# Reading a minibinder interface with Regulator of sigma D

The target is Regulator of sigma D, from Pseudomonadota: MMHSTFLSSVKTADRLVQKWLQGSQNLMIALNHLCHLRPFYPENQPLVLESLQEFCQTMVDYVSLGHFVVYEHIVNVIELCQPSQTDIPKDLLKQLLQSTAEALDFNDKYQTNPDLKTLDKDLSSLAEHIAQRLEWEGWLLEIYRSAKAWRYLPAKTA

The starting design is a 66-residue minibinder: MIEELLDVDPSKFSEEEWESYRERATRAIKFLMRIIEDIDDPEEKDELIKIKIRLMRAYMKRLMKR

Computed backbone of the complex, before any changes:
Amino acid sequence: MMHSTFLSSVKTADRLVQKWLQGSQNLMIALNHLCHLRPFYPENQPLVLESLQEFCQTMVDYVSLGHFVVYEHIVNVIELCQPSQTDIPKDLLKQLLQSTAEALDFNDKYQTNPDLKTLDKDLSSLAEHIAQRLEWEGWLLEIYRSAKAWRYLPAKTA
Amino acid sequence: MIEELLDVDPSKFSEEEWESYRERATRAIKFLMRIIEDIDDPEEKDELIKIKIRLMRAYMKRLMKR
């Protein structure tokens, strides 16, 4: 039986990545539900506000999971596998921090006294930011998977 | 404890002081994430979520400057 802190760290990070990917799917489902209520007419306001609250809660949960649970485990494994190649993950984390700040600004604006007159424009802008965020997260995940593959080459199949 | 983490000015922190702050802020946010899952009262839960968001914003703003 293998008893390695490295293998334990990889197992933990892999489990958290699976939870993270489910979270991104839930985020996109919630975003799509809200976007499908367009146009935001006054007659639909109670339904729009309910969907908006659900979306904001999902979004805040997702960014929290990334920054305070998932990213640290991913970066730890990358650093264990490729300690000289930490600049790219750090640059990605800076981009993710800015993206999270924008998500929290949206949440603050629409938490109290939401103005549906601005929602359509703000939601379109946020959707573009989320798409860019998911691309950065995809790159971070690719770096993680690549770093693991290099470490495992002698232990498994070609 | 939470008010202490919100009111700090880390711009002049040494590396040790910064690392201590980072550990404490991260631990507080993770604690809030955990207990929020267990709160049934919606008003109480919402209050804790607001506190978590305030800590997150402060921490992330300070990280971006570091």

The target site is almost entirely helical, spanning Gln53 to Glu72 and Lys94 to Thr112. It mixes nonpolar side chains (Val60, Phe68, Leu97, Leu104) with acidic ones (Asp61, Glu72, Asp105, Asp108). The binder faces it with helices 2 and 3.

All structures and binding outcomes here are computed, not measured. Every mutation is made in the binder, on the incumbent: the best design so far, initially the starting one.

## 1. p.Tyr59Ala

True or false: this mutant is predicted to bind less tightly than the incumbent.

Result: True. In helix 3, Ala59 still touches target Phe68, and contacts appear elsewhere with target Gln57, Leu65 and Val69. These apparently cannot compensate for replacing an aromatic ring with a methyl group.

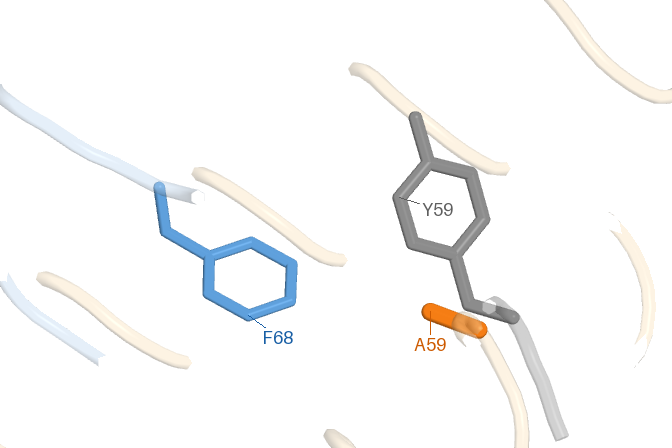
Position 59 in p.Tyr59Ala is shown beside target Phe68, with the old side chain gray, the new one orange and target residues blue. Only one of the repeated predictions is pictured each time, with dashes for its possible hydrogen bonds; some don't hold up in repeat predictions, and the text doesn't count them.

## 2. p.Met56Leu

You need predicted binding at least as good as the incumbent's. Does this mutant clear that bar?

Result: No, it falls far short. Met56, in helix 3, rests against target Ser64, Phe68 and Leu104, whereas the mutant has no reliable placement. Branched leucine may fit this particular arrangement less well than flexible methionine.

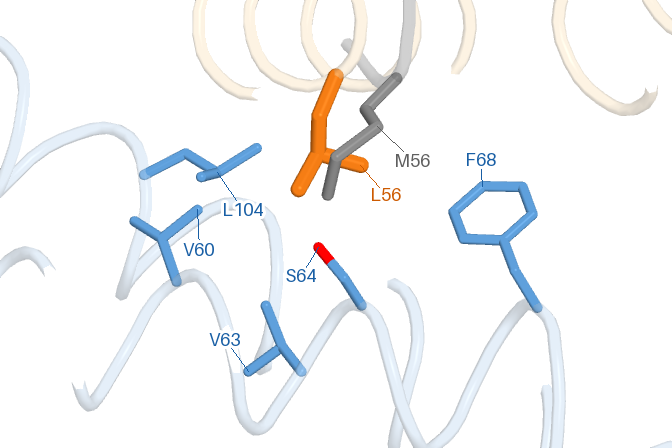
Here p.Met56Leu appears with target Ser64, Phe68 and Leu104.

## 3. p.Lys30Ser

Where does this mutant's predicted binding land relative to the incumbent's?

Result: Below it. Lys30, in helix 2, lies against target Phe68 and forms a salt bridge with target Glu72. Small, polar serine is poorly suited to either role, and the docking becomes uncertain.

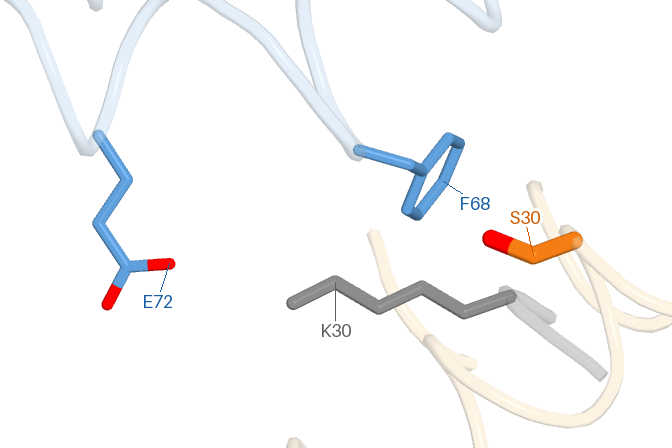
Target Phe68 and Glu72 accompany p.Lys30Ser.

## 4. p.Thr26Asp/p.Lys52Ala/p.Arg57Lys

True or false: modelled binding is weaker than the incumbent's.

Result: True, by a wide margin. In the incumbent, Thr26 grazes target Phe68, Lys52 hydrogen-bonds to target Ser64, and Arg57 pairs with target Asp105 and Asp108. No dependable complex emerges. Lysine may bridge the acids less well than arginine, but no mutation can be singled out.

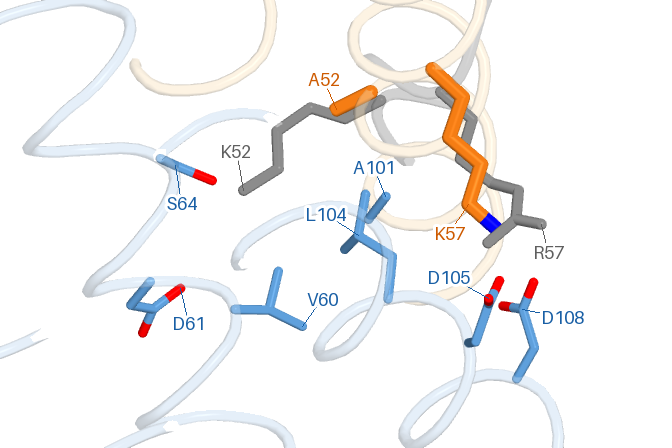
Overlaid on the earlier pose, p.Arg57Lys/p.Lys52Ala appears with target Ser64, Asp105 and Asp108.

## 5. p.Lys52Tyr

Is this mutant expected to match or beat the incumbent?

Result: No, it is far weaker. A rigid ring replaces the flexible helix 3 lysine that reaches target Ser64, and the binder finds no clear position. Bulk or lost charge near target Asp61 could be responsible.

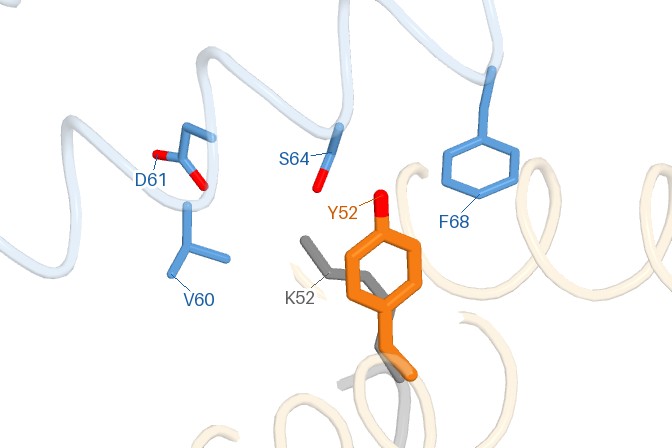
Overlaid on the earlier pose, p.Lys52Tyr appears with target Val60, Asp61 and Ser64.

## 6. p.Met33Ala/p.Ile53Trp/p.Met60Phe

Where does predicted affinity land against the incumbent's?

Result: Far below it. The incumbent's Met33 covers target Ser64 and Phe68, its Ile53 meets target Val60, and its Met60 nestles among target His67, Phe68, Leu97 and Thr100. Shrinking one side chain while enlarging the others plausibly spoils the fit; the mutant's placement is unresolved.

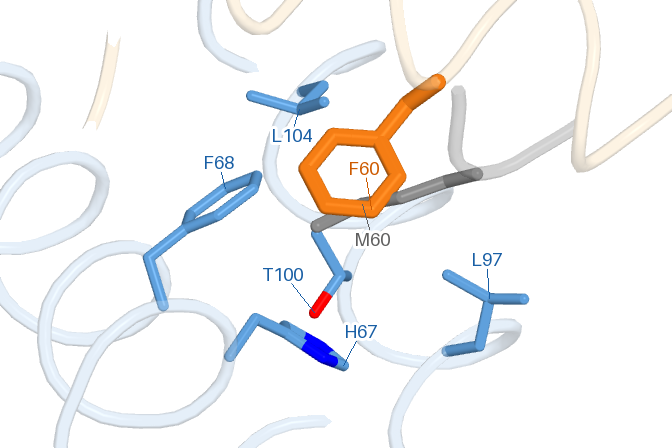
Here p.Met60Phe appears among target His67, Phe68, Leu97 and Thr100.

## 7. p.Ile49Leu/p.Ile53Ala/p.Tyr59Ala

True or false: this mutant is computed to bind less tightly than the incumbent.

Result: True, much less tightly. Binder Ile49 only brushes target Gln57, but the alanines remove bulk facing target Val60 and Phe68. No convincing pose remains. Although p.Tyr59Ala is unfavorable alone, the further loss cannot be divided between its companions.

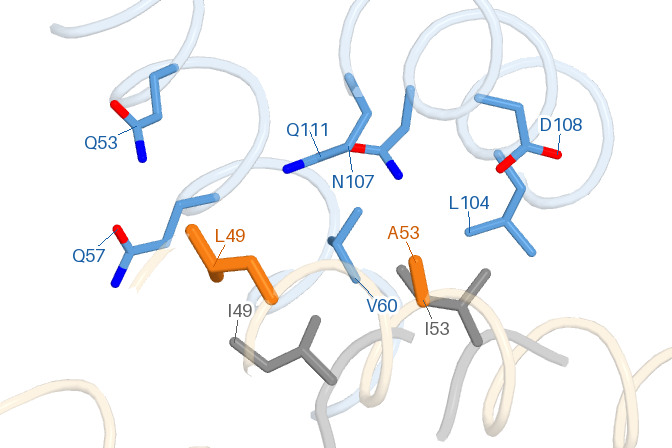
Target Gln57, Val60 and Gln111 surround p.Ile53Ala/p.Ile49Leu.

## 8. p.Met33Leu/p.Ile53Phe/p.Met64Leu

You need to keep the incumbent's predicted affinity. Does this mutant qualify?

Result: No, it misses badly. The original side chains meet target Ser64 and Phe68, Val60, and Leu97 and Gln98, respectively. All the replacements are hydrophobic, yet the docking is unreliable, suggesting that shape matters too.

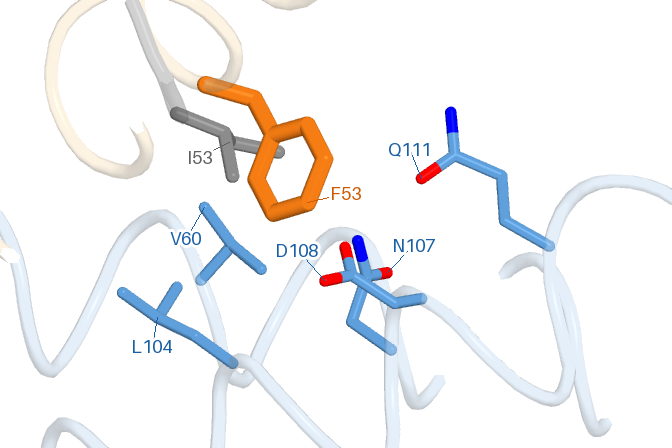
Here p.Ile53Phe appears with target Val60, Leu104 and Asn107.

## 9. p.Lys52Leu/p.Tyr59Glu/p.Met64Ile

Where does modelled binding fall relative to the incumbent's?

Result: Far below it. The mutations remove the hydrogen-bond donor to target Ser64, trade the ring beside target Phe68 for an acid, and put a branched residue where methionine meets target Leu97. Any might contribute to the lack of a trustworthy pose.

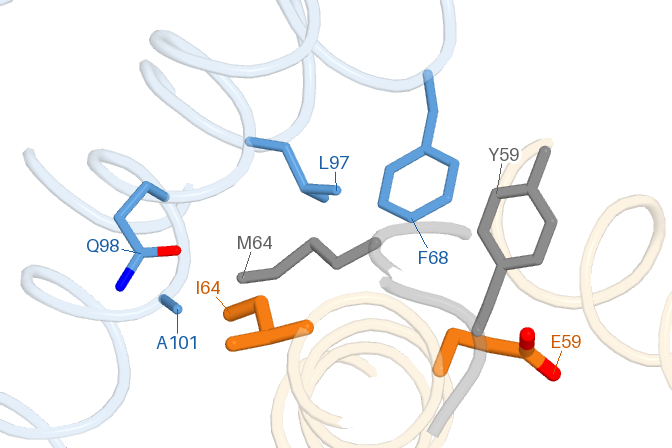
Target Phe68, Leu97 and Gln98 accompany p.Met64Ile/p.Tyr59Glu.

## 10. p.Lys30Val

True or false: predicted binding is weaker than the incumbent's.

Result: False; it is roughly equal, and the incumbent stays. Val30 loses the salt bridge to target Glu72 and only skims target Phe68 and Val69. Meanwhile, binder Met33 gains target Leu65 and Val69, and binder Asp46 hydrogen-bonds to target Gln111. The bridge therefore seems dispensable, and serine's poorer showing may reflect lost nonpolar surface.

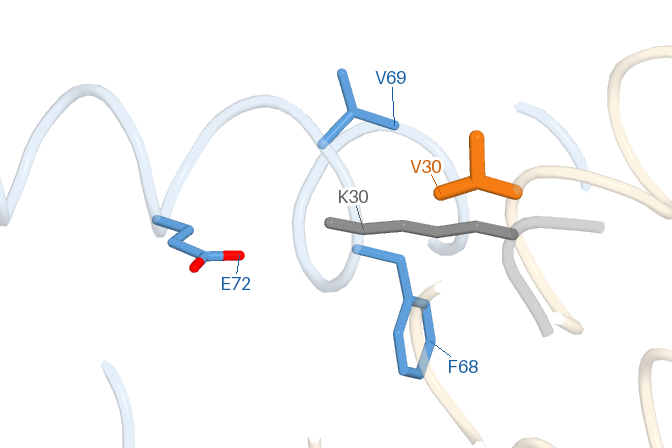
Here p.Lys30Val appears with target Phe68, Val69 and Glu72.

## 11. p.Met60Lys

Does this mutant's expected affinity reach the bar set by the incumbent?

Result: No, it falls far short. Binder Met60 occupies a largely nonpolar patch formed by target His67, Phe68, Leu97 and Thr100. Lysine has a similar reach, but burying its charge is probably costly, and no credible docking results.

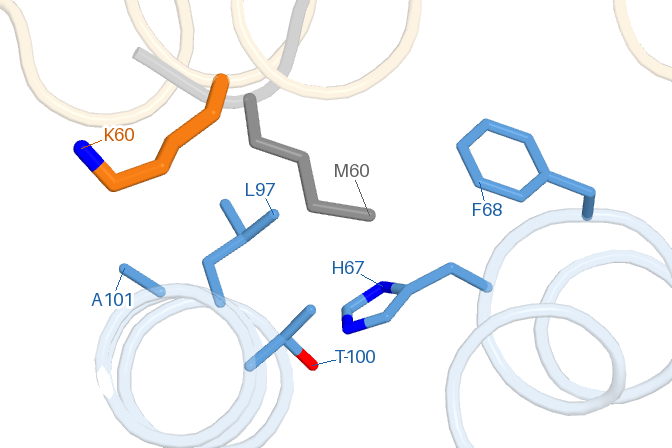
Overlaid on the earlier pose, p.Met60Lys appears with target His67, Phe68, Leu97 and Thr100.

## 12. p.Lys30Tyr/p.Tyr59Glu/p.Met64Phe

Where does this mutant land in predicted affinity?

Result: Far below the incumbent. Rings replace the side chains facing target Glu72 and Leu97, while glutamate replaces the ring against target Phe68. The placement is uncertain. Both mutants carrying Glu59 fare poorly, though neither isolates it.

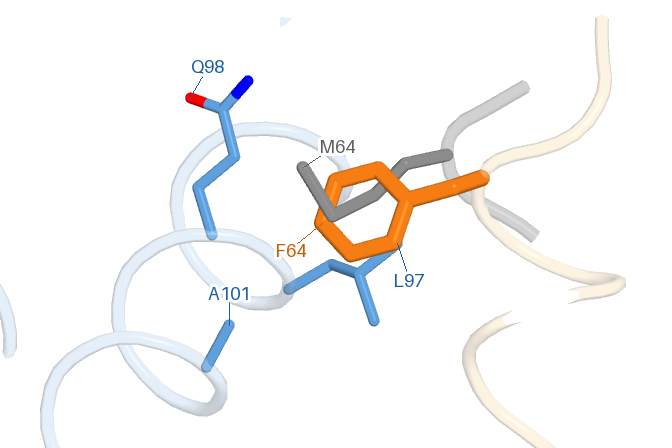
Target Leu97, Gln98 and Ala101 accompany p.Met64Phe.

## 13. p.Ile29Asn/p.Met33Lys/p.Glu37Trp

True or false: this mutant is modelled as binding less tightly than the incumbent.

Result: False; it binds more tightly and becomes the incumbent. The pose shifts with these helix 2 changes. Asn29 keeps the contact with target Phe68, while residue 33 leaves target Ser64 and Phe68 for Asp61. Where Glu37 has no lasting partner, Trp37 lies against target Gln57 and hydrogen-bonds to target Asp61.

Elsewhere, binder Arg22 pairs with target Glu72 and binder Asp46 hydrogen-bonds to target Gln111, while the Lys52 bond to target Ser64 and the Met64 contact with target Gln98 disappear. Removing an acid and adding a base plausibly suits this acidic surface, but credit belongs to the set.

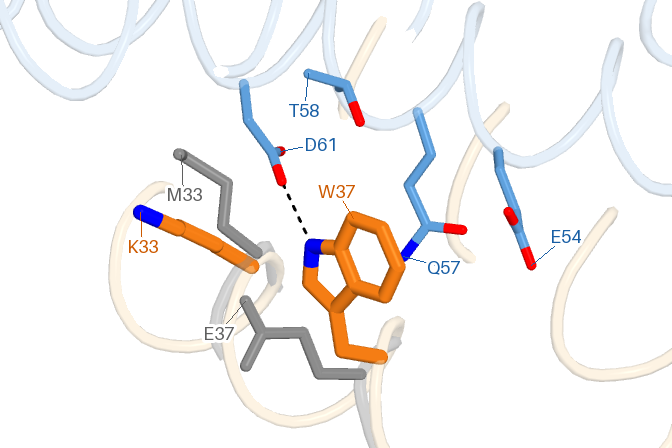
With the old binder overlaid on the new pose, p.Met33Lys/p.Glu37Trp appears beside target Glu54, Gln57 and Asp61.

## 14. p.Lys45Asn

You need at least the incumbent's predicted affinity. Does this mutant deliver?

Result: No, it is far weaker. Lys45, in helix 3, only grazes target Gln53 and Gln57. Asn45 has no persistent partner, and the binder docks differently. Such faint contacts do not explain so large a loss.

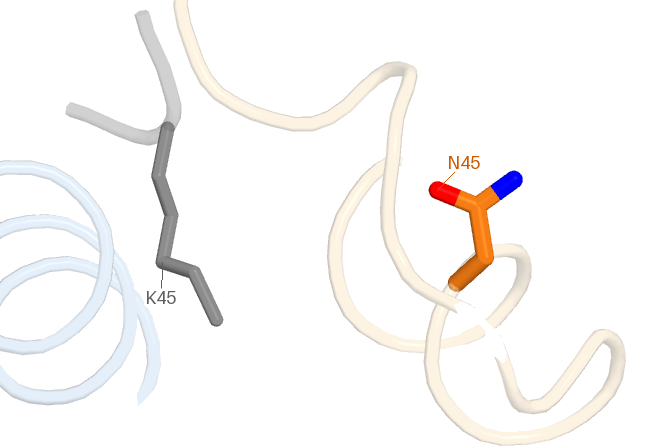
With the old binder overlaid on the new pose, p.Lys45Asn has no target residue near enough to draw.

## 15. p.Trp37Ala/p.Ile49Leu/p.Tyr59Lys

Where does computed binding stand relative to the incumbent's?

Result: Far below it. The binder gives up the tryptophan at target Gln57 and Asp61 and the tyrosine at target Phe68, while reshaping residue 49 beside target Gln111. No reliable complex forms. The missing rings are plausible but unproven causes.

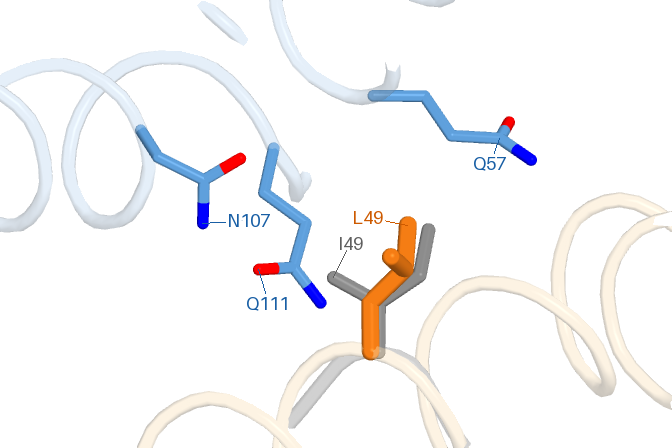
Overlaid on the earlier pose, p.Ile49Leu appears with target Gln57, Asn107 and Gln111.

## 16. p.Ile36Gly

True or false: this mutant is expected to bind less tightly than the incumbent.

Result: True, far less tightly. Binder Ile36 leans on target Gln57. Glycine removes that side chain and may also loosen helix 2, either of which could explain the uncertain docking.

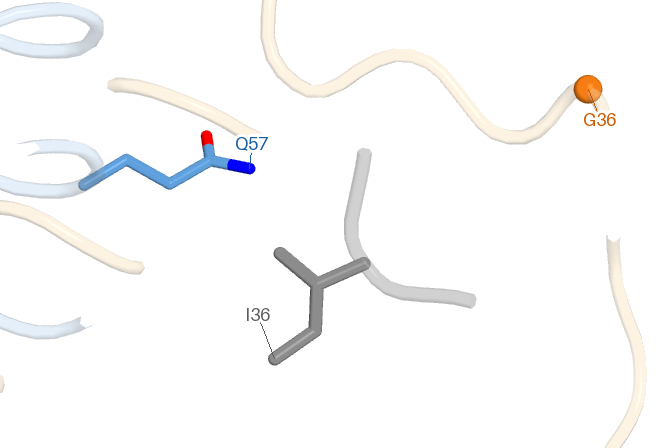
Overlaid on the earlier pose, p.Ile36Gly appears with target Gln57.

## 17. p.Asp46Lys/p.Met56Leu/p.Tyr59Phe

Does this mutant clear the bar of the incumbent's predicted affinity?

Result: Yes, it surpasses it and becomes the incumbent. Residue 46 trades hydrogen bonds with target Gln111 and Thr112 for packing against target Gln53 and Gln111. Leu56 keeps target Ser64, His67, Phe68 and Leu104 but loses Val63, and Phe59 keeps a ring against target Phe68.

Elsewhere, binder Ile49 meets target Gln57, binder Ile53 meets target Leu104, and binder Lys52 again bonds to target Ser64, although Trp37 loses its contacts. No mutation is isolated here. Since p.Met56Leu is damaging in the starting design, its effect seems to depend on the pose or accompanying mutations.

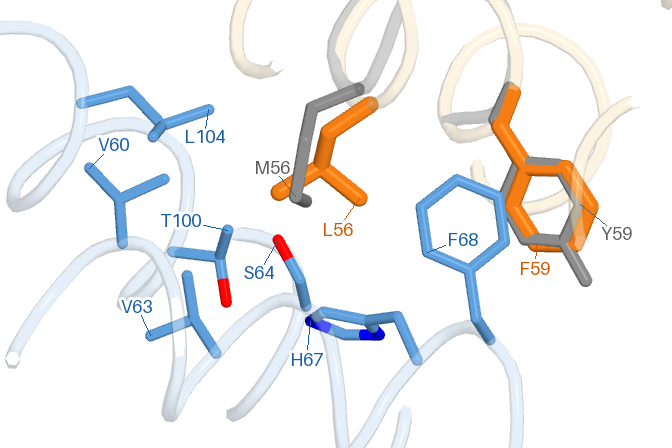
Here p.Met56Leu/p.Tyr59Phe appears with target Ser64, His67, Phe68 and Leu104.

## 18. p.Ile49Leu

Where does this mutant's predicted affinity land relative to the incumbent's?

Result: Above it, so it takes over. Binder Ile49 contacts target Gln57, whereas Leu49 also reaches target Cys56, Val60 and Gln111. Branching farther from the backbone seems to fill this space better. Binder Trp37 regains target Gln57 and Asp61 and adds Glu54, though the Lys52 bond to target Ser64 is lost. The earlier setbacks with Leu49 may stem from its companion mutations or backgrounds.

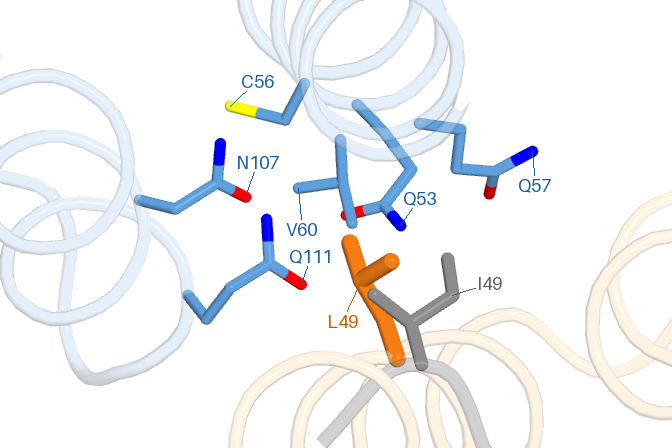
Target Cys56, Gln57, Val60 and Gln111 surround p.Ile49Leu.

## 19. p.Lys50Arg/p.Lys52Met/p.Leu56Val

True or false: modelled binding is weaker than the incumbent's.

Result: True, much weaker. The binder docks differently, and residue 50 loses its faint contact with target Gln111 and Thr112. Residue 52 abandons target Val60 and its salt bridge with Asp61 for His67. The shorter Val56 retains target Phe68 but loses His67 and Leu104. Lost charge and reach may both contribute.

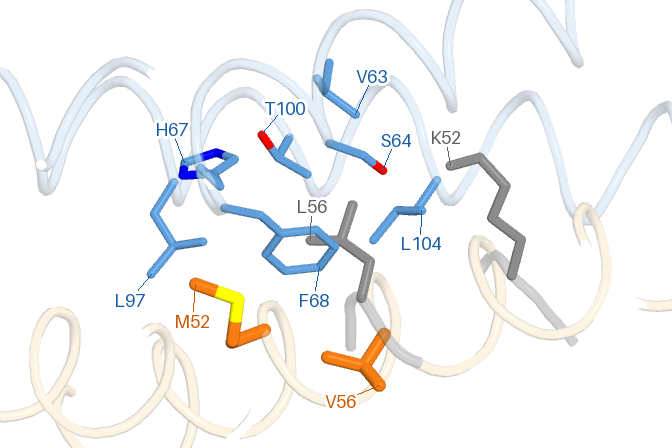
Here p.Leu56Val/p.Lys52Met appears with target His67, Phe68 and Leu104.

## The final design

The best design is mutant 18: MIEELLDVDPSKFSEEEWESYRERATRANKFLKRIIWDIDDPEEKKELLKIKIRLLRAFMKRLMKR

It carries p.Ile29Asn/p.Met33Lys/p.Glu37Trp/p.Asp46Lys/p.Ile49Leu/p.Met56Leu/p.Tyr59Phe. Its interface is confidently modelled, and its predicted binding far exceeds that of the starting design.

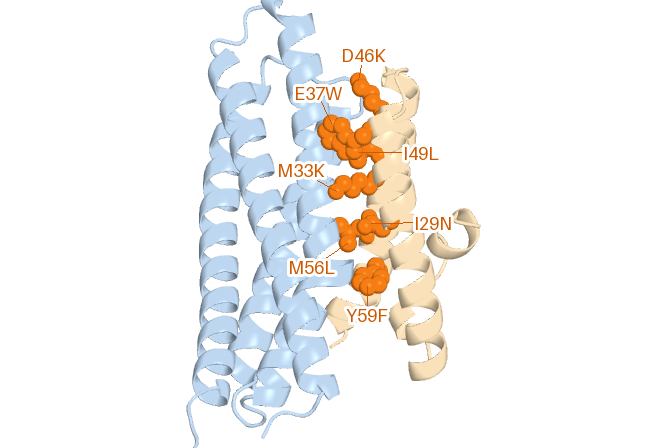
The whole final complex shows the target in pale blue, the binder in pale orange and side chains differing from the start as orange spheres.

## What this target wants

The predictions favor a nonpolar face on binder helix 3. Leu49 and Ile53 cover target Val60; Leu55, Leu56 and an aromatic residue at 59 meet target Phe68; and Met60 and Leu63 reach target Leu97. Of these, leucine at 49 is the one improvement isolated by a single mutation.

Around that face, the models favor partners for the target's acids: binder Lys33, Trp37 and Lys52 at Asp61, Arg57 at Asp105 and Asp108, and Arg22 at Glu72. Support for Lys33 and Trp37 comes from combined mutations, and Arg22 is never varied.

The predictions argue against lysine at binder position 60, glycine at 36, alanine at 59, serine at 30, tyrosine at 52 and asparagine at 45. Resizing Ile53 also fares badly, though only in combinations. As Leu56 shows, a substitution disfavored in one background can still belong to a better design.